The binder covers a patch of the N-terminal domain of the thiol:disulfide interchange protein DsbD from Pontiella. This surface combines strands and loops, with exposed phenylalanines, a run of hydrophobic residues ending in prolines, and neighbouring lysines.

Target sequence: MNHKFFILITLAVATIAMAEKASTALPVKVTAQGELKLAPAKPATAEPDETLDAAKLPLVSARITGKELQIIYNIPEGQHATVSKSFNFMTVTTTGIKGLEFGETICPEGEKDPNGNTVYHGIFILKKPIKTLSGYAFEPRTVAVTAGYQLCLDSGVCMPPKKETINLSFTLEKQ

Starting binder, a 67-residue minibinder: NYNWYDEDYTEEEAETLYSQAEEAREKYEEVRKSGKYSDEEKEYMREVYEEWEEFIEGMEENQRRNQ

Predicted complex (target, then binder):
């Protein structure tokens, strides 16, 4: 019985072999909202939205725009993020901030695969509304955002689920 | 600390993860033995296989701790 129980894992090379051809940033489609402040009325240009350029985005990033936390996924070509019927690894949690509530995560609709899982390709955005509570002081803050995912090759093999933590500095506007 | 193997999985969830890990192992064996794949593709699948081995080991260790 020759099983490898003590193998260290390195991940850094995998995306190069799979994602060589991210030649054009895909437009973000948010089926749950149909209107996007992130992608204002698209001009009839060949260039992708300047705020969401696939060549410049990491696999997971985050930003706060207005009173909305946005978690931006940039899935390599040839892969998809998967949410199975039994698992949802694509979760977003935040550290607590006194006087703020981060609401439920709003997911785009996604696509169904033949097994009934939901899959996401390219660039997509998860959103959490931010609500200020009575007495909140509008001053600079830092929040740690932990975003999960599971990537699968379009050919079917999945990688283990993962989490990434992103630290954001922000100041909400009073209005 | 930010890995999913520290979670408490149900029997059904663990079975699904074991199945995915087995599928990755089978693909790596195919890729390694076939003459059809580049060195980069072989290295990629080896890394995927090894990541699954670490994940499964971590999940089983967590279960032994009764977390």

Every structure and outcome here is computed, and none comes from a binding measurement. Each design mutates the running best, initially the starting binder, and is compared with it. Mutated residues always belong to the binder.

## Design 1: position 45

What does Met45Leu do? Met45, in helix 2, grazes the target's Leu153 and Val157.

Result: Predicted binding is unchanged. Leucine keeps only a faint contact with Leu153, suggesting that either hydrophobic residue serves at this margin.

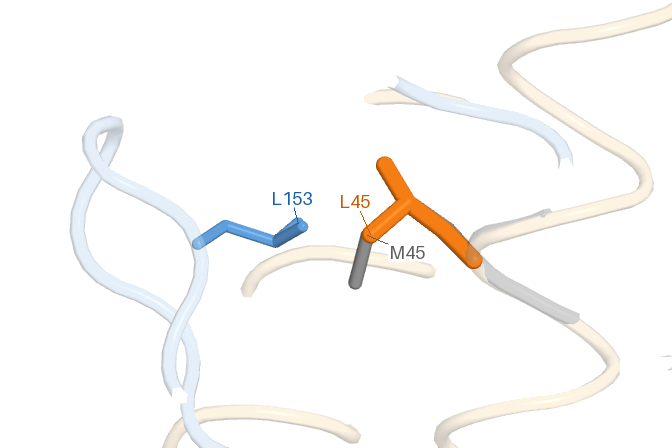
Met45Leu beside target Leu153, with the old side chain gray, the new one orange and target residues blue. The close-ups each come from a single predicted structure, whose polar contacts are dashed; the description keeps to bonds found in a majority of the models.

## Design 2: position 40

Does the charge reversal Glu40Lys matter? Glu40, in helix 2, has no lasting target contact.

Result: Computed binding holds level. Lysine also stays clear of the target, which probably explains the indifference.

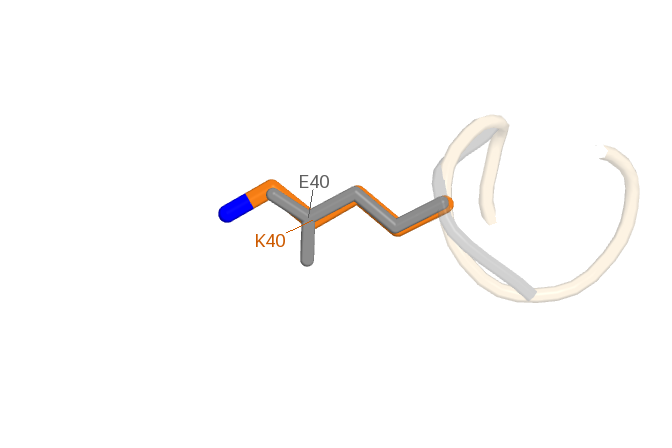
Glu40Lys, with no target residue near enough to draw.

## Design 3: positions 24, 44 and 54

How does Ala24Leu/Tyr44Glu/Glu54Leu fare? Ala24, in helix 1, brushes target Val157 and Cys158. In helix 2, Tyr44 rests against target Leu153 and Glu54 against Ile9.

Result: This is a poorer predicted binder. Leu24 packs against Val157, but Leu54 loses contact and Glu44 trades Leu153 for target Phe6. A charge plausibly suits Leu153 less than a ring does, though any of the mutations could be responsible.

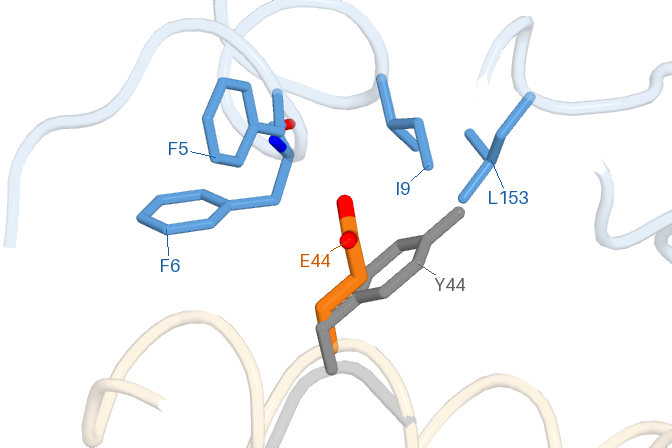
Tyr44Glu with target Phe5, Phe6, Ile9 and Leu153.

## Design 4: position 44

What happens with Tyr44Phe? It removes the hydroxyl from the ring lying against target Leu153.

Result: Predicted binding is improved, and this becomes the running best. Phe44 keeps the Leu153 contact in a shifted pose. A purely nonpolar ring may fit this hydrophobic spot better, having no hydroxyl to strip of water.

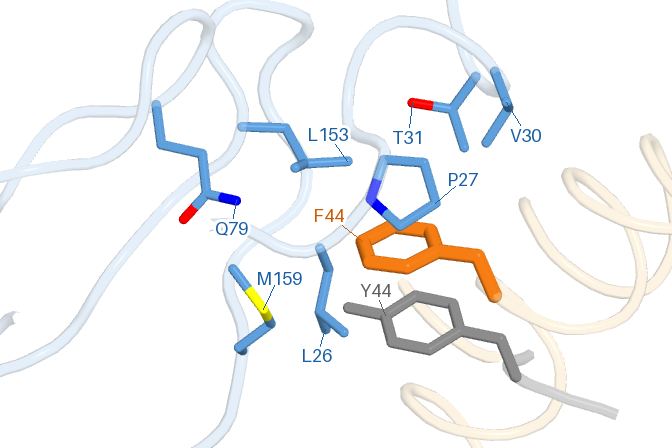
Tyr44Phe amid target residues including Gln79, Leu153 and Met159.

## Design 5: positions 3, 13 and 48

What comes of Asn3Glu/Glu13Gln/Val48Ile? Asn3, in the N-terminal loop, skims target Lys163. Glu13 in helix 1 lies against target Phe87, and Val48 in helix 2 against Met159.

Result: Computed binding goes up, and all three mutations are carried forward in the new running best. Glu3 forms a backbone-to-backbone hydrogen bond with Lys163. Gln13 keeps Phe87 and hydrogen-bonds to the backbone of target Ser86, while the larger Ile48 stays on Met159. The binder's loop also rearranges, with Tyr5 replacing Trp4 against target Phe89. Added hydrogen bonds and fuller packing may both help, but the credit cannot be divided.

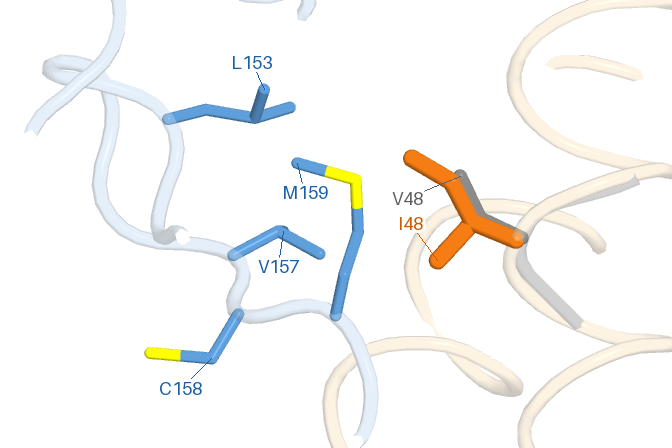
Val48Ile with target Leu153, Val157, Cys158 and Met159.

## Design 6: positions 24, 37 and 51

Where does Ala24Lys/Tyr37Trp/Glu51Asp lead? Ala24 lightly touches target Val157 and Cys158, and Tyr37, between the helices, has no steady partner. Glu51, in helix 2, lies on target Pro160 and forms a salt bridge with Lys162.

Result: Predicted binding is greatly reduced. Asp51 keeps Pro160 but loses the salt bridge, and Trp37 finds no partner. Lys24 presses on Val157 and Cys158, while binder Lys27 loses Val157. The shorter acid and the charge beside hydrophobic residues are both possible causes.

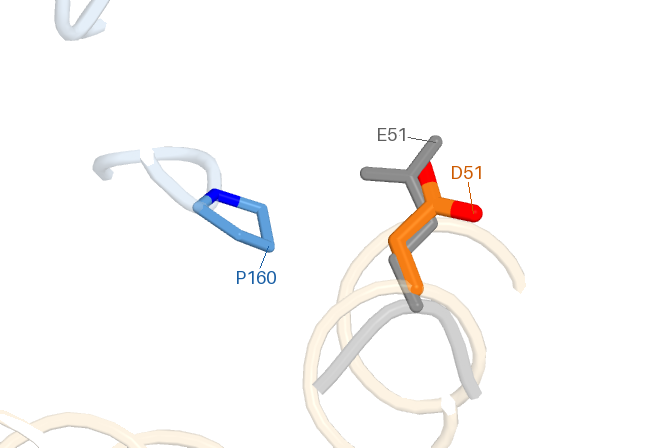
Glu51Asp beside target Pro160.

## Design 7: positions 23, 31 and 51

What is the effect of Glu23Gln/Val31Lys/Glu51Gln? In helix 1, Glu23 grazes target Gly156 and Val31 has no steady contact. Glu51 meets target Pro160 and Lys162.

Result: Computed binding stays about the same. The helix 1 contacts are as before, and Gln51 keeps Pro160 while hydrogen-bonding to Lys162. Reaching that lysine may matter more than carrying a charge.

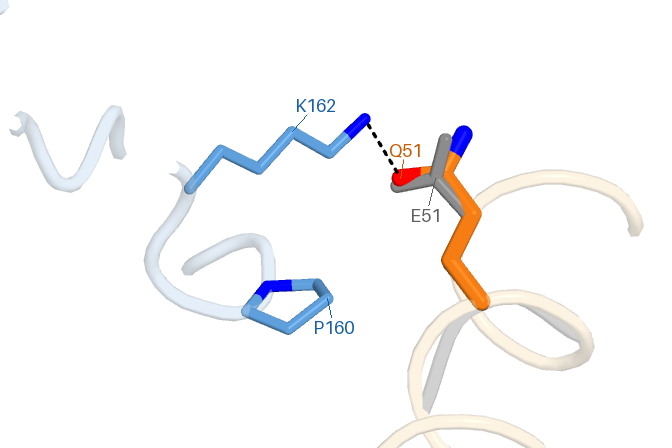
Glu51Gln with target Pro160 and Lys162.

## Design 8: position 2

How does Tyr2Ser perform? Tyr2, in the N-terminal loop, leans on target Lys162.

Result: Predicted binding is unchanged. Ser2 makes a backbone hydrogen bond to target Lys163, Glu3 loses its own, and Trp4 takes target Phe89 back from Tyr5. The loop seems to have alternative, comparable arrangements.

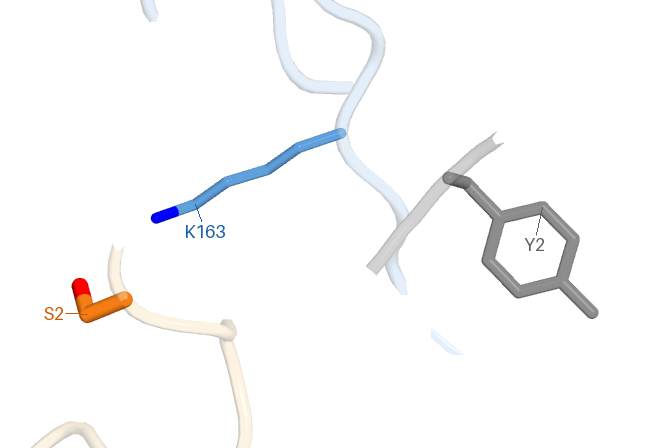
Tyr2Ser beside target Lys163.

## Design 9: positions 20, 44 and 51

What follows from Gln20Val/Phe44Leu/Glu51Thr? Gln20, in helix 1, hydrogen-bonds to target Gln150 and rests on Cys158. Phe44 covers target Leu153, and Glu51 meets Pro160 and Lys162.

Result: Computed binding goes down. Val20 and Leu44 only brush their former partners, and Thr51 keeps Pro160 without Lys162. Each replacement is shorter, so lost reach is a likely explanation, though no single mutation can be blamed.

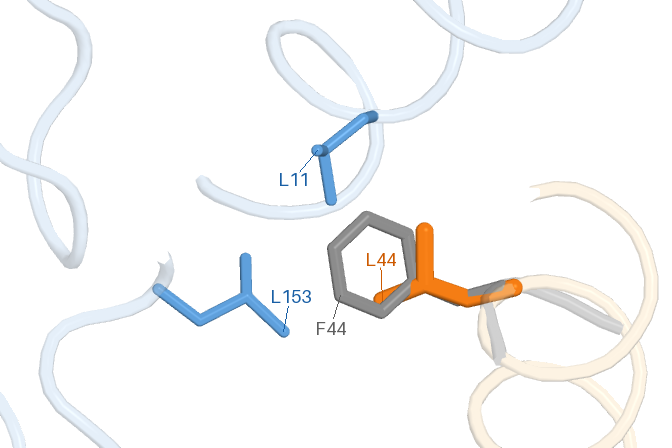
Phe44Leu with target Leu11 and Leu153.

## Design 10: position 45

Does Met45Phe make a difference? In the running best, Met45 just brushes target Val157.

Result: This is an equivalent predicted binder. Phe45 packs against target Leu153, perhaps adding little because binder Phe44 already covers that residue.

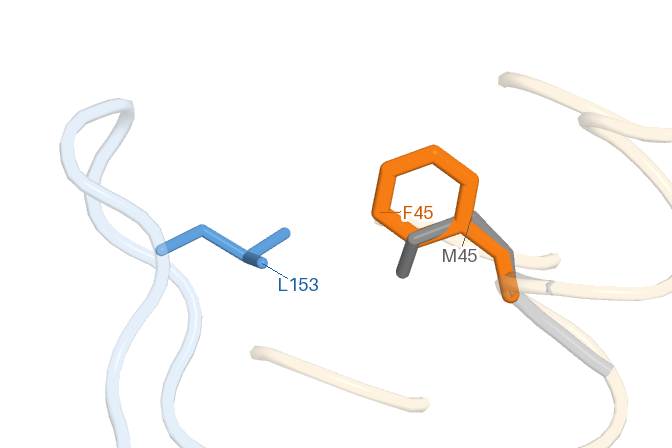
Met45Phe beside target Leu153.

## Design 11: positions 16, 48 and 55

How does Thr16Ile/Ile48Trp/Phe55Trp compare? Thr16, in helix 1, touches target Phe87. In helix 2, Ile48 sits on target Met159, and Phe55 on Pro160 and Pro161.

Result: Predicted binding is reduced. Ile16 keeps Phe87. Trp48 spreads over target Gln79, Leu151, Cys152, Leu153, Cys158 and Met159, hydrogen-bonding to the Cys158 backbone, while Trp55 loses Pro161. The bulkier rings may disturb the helix's fit despite the wider contact, but neither is tested alone.

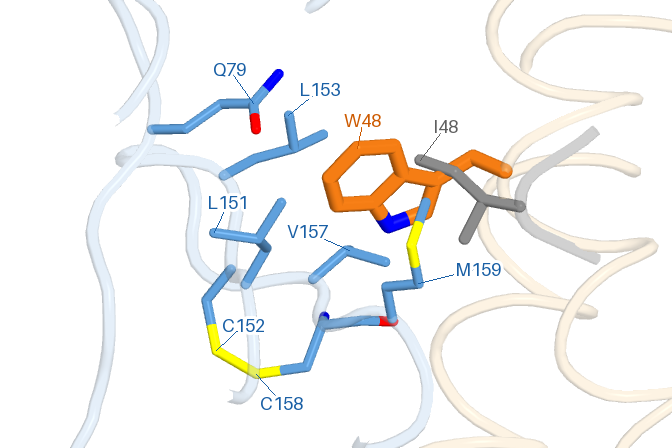
Ile48Trp amid target residues including Gln79, Leu153, Cys158 and Met159.

## Design 12: positions 3, 23 and 55

What does Glu3Lys/Glu23Thr/Phe55Leu bring? Glu3 pairs its backbone with that of target Lys163, Glu23 skims Gly156, and Phe55 covers Pro160 and Pro161.

Result: The design is a poorer predicted binder. Thr23 and Leu55 retain the same partners, but Lys3 leaves the target and neighbouring loop contacts disappear. Repulsion from the target's lysines could contribute, as could losing an aromatic face against the prolines.

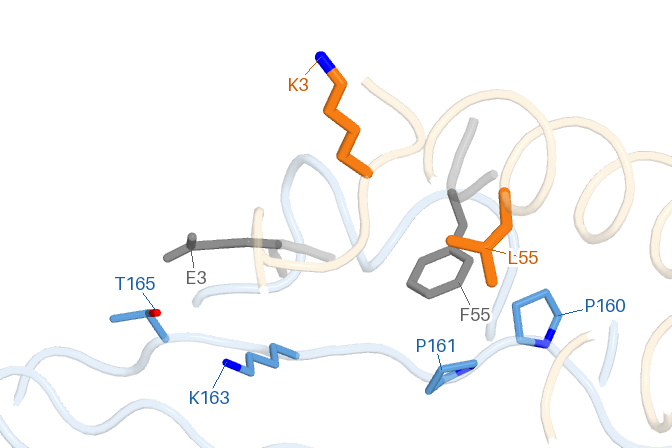
Phe55Leu and Glu3Lys with target Pro160, Pro161, Lys163 and Thr165.

## Design 13: position 5

What happens with Tyr5Gln? Tyr5, in the N-terminal loop, nestles against target Phe89, Gly148, Pro161 and Lys162. It hydrogen-bonds to Thr91 and, backbone to backbone, to Pro161.

Result: Computed binding is essentially unchanged. Gln5 has no steady contact, and the binder adopts a different pose. The contacts do not explain this tolerance, and the new pose complicates the comparison.

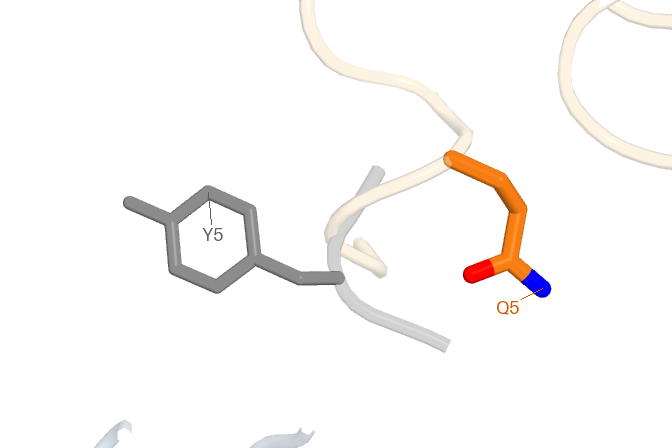
Tyr5Gln, with no target residue close enough to show.

## Design 14: position 6

How does Asp6Leu fare? Asp6, in the same loop, makes only glancing contact with target Lys163.

Result: Computed binding goes down. Leu6 has no steady partner and the loop rearranges, with binder Glu7 forming a salt bridge to Lys163. The aspartate may help shape the loop or attract the lysine from a distance.

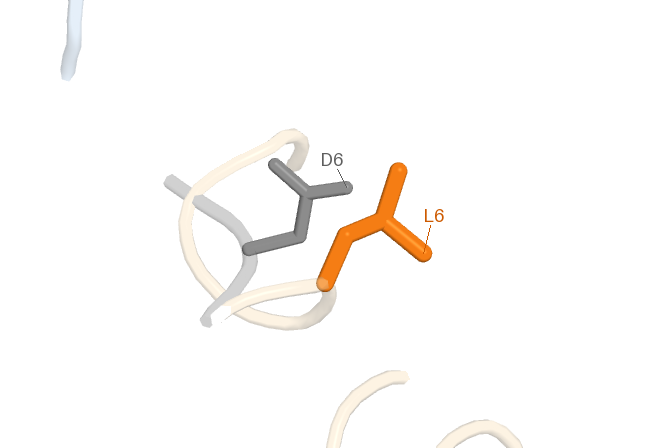
Asp6Leu, with no target residue within drawing range.

## Design 15: position 5

What does Tyr5Phe do? It removes the hydroxyl through which Tyr5, lying against target Phe89 and Pro161, can hydrogen-bond to Thr91.

Result: Predicted binding holds steady. Phe5 keeps the packing and adds target Lys163, but the hydrogen bonds go. As with glutamine here, they appear dispensable.

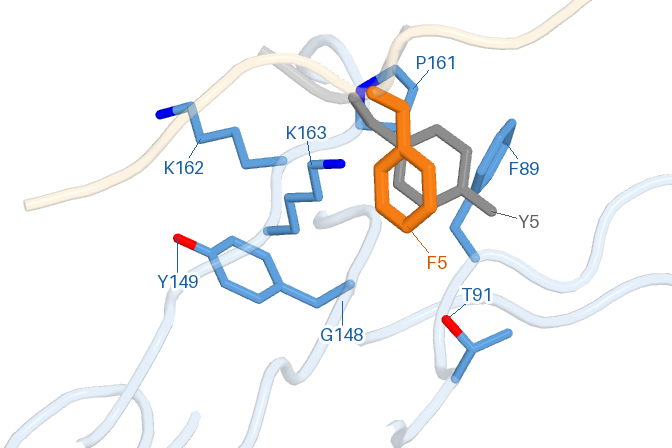
Tyr5Phe amid target residues including Phe89, Thr91, Pro161 and Lys162.

## Design 16: position 3

Does Glu3Asp matter? It shortens the side chain of a residue whose backbone hydrogen-bonds to target Lys163.

Result: Predicted binding is reduced. Asp3 only grazes Lys163, and binder Tyr5 loses target Phe89 and Thr91. Glutamate may suit the loop's shape better, but similar rearrangements carry no predicted cost in designs 8 and 10, so contacts alone do not explain the drop.

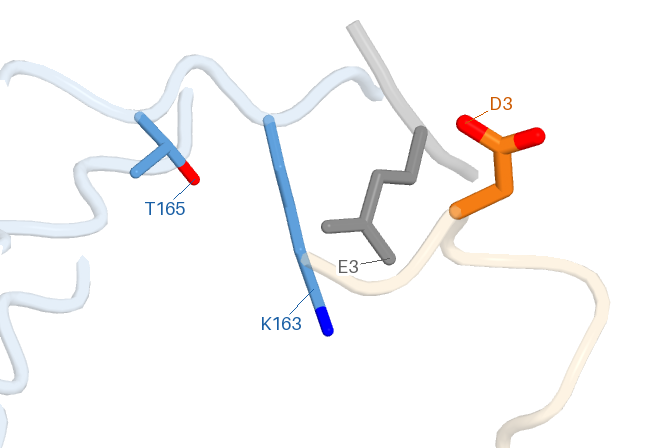
Glu3Asp with target Lys163 and Thr165.

## Design 17: position 41

What comes of Glu41Ala? Glu41, in helix 2, has no lasting target contact.

Result: This is a poorer predicted binder. Ala41 has no steady contact either. Binder Tyr5 loses its backbone hydrogen bond to target Pro161, but that bond seems dispensable, leaving the cause unclear.

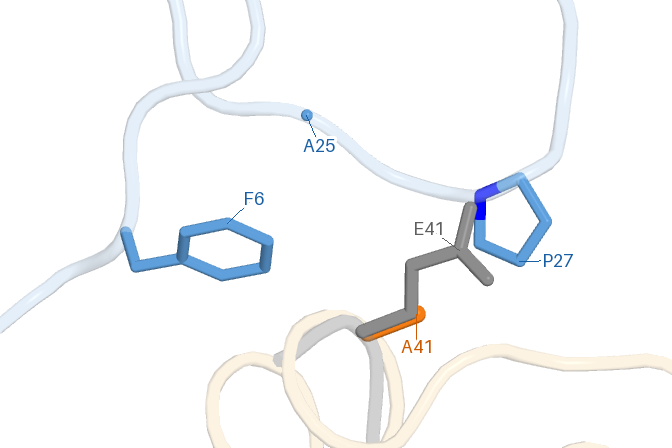
Glu41Ala with target Phe6, Ala25 and Pro27.

## The overall best

Design 5, carrying Asn3Glu/Glu13Gln/Tyr44Phe/Val48Ile, is the best overall. It is a better predicted binder than the start, and its interface is modelled with confidence.

Final binder: NYEWYDEDYTEEQAETLYSQAEEAREKYEEVRKSGKYSDEEKEFMREIYEEWEEFIEGMEENQRRNQ

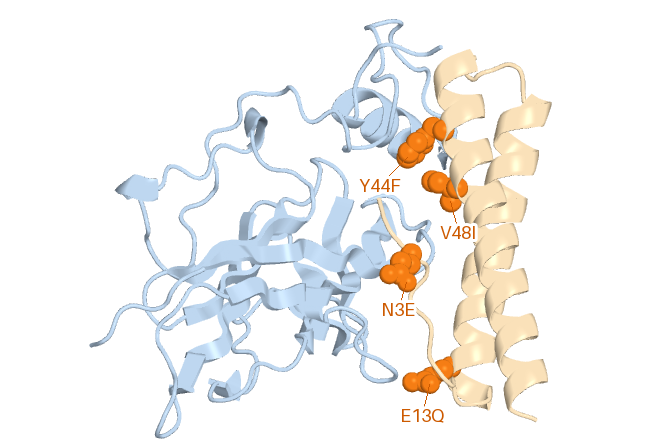
The final complex, with the target pale blue, the binder pale orange and side chains that differ from the start as orange spheres.

## What this target wants

The predictions favor nonpolar cover for the target's stretch from Leu153 to Pro161. Binder Phe44 on Leu153 is the one gain traced to a single mutation. Beside it, Ile48 sits on Met159 and Phe55 on the prolines. Trp52, never varied, spans Cys158 to Pro160 and hydrogen-bonds to the Cys158 backbone. From helix 1, Gln13, Thr16 and Leu17 cover target Phe87, with Leu17 also reaching Phe89.

Around this core, the predictions favor polar side chains with enough reach: Gln13 for the target's Ser86 backbone, Gln20 for Gln150, and glutamate or glutamine at 51 for Lys162. They also favor keeping binder Glu3, Asp6 and Glu41, while positions 2, 5, 40 and 45 tolerate the substitutions tried.

Avoid Glu3Asp, Asp6Leu and Glu41Ala, each of which lowers predicted binding alone. Combined mutations give less certain warnings against lysine at 3 or 24, glutamate or leucine at 44, shorter residues at 20 or 51, tryptophan at 48, and replacing Phe55.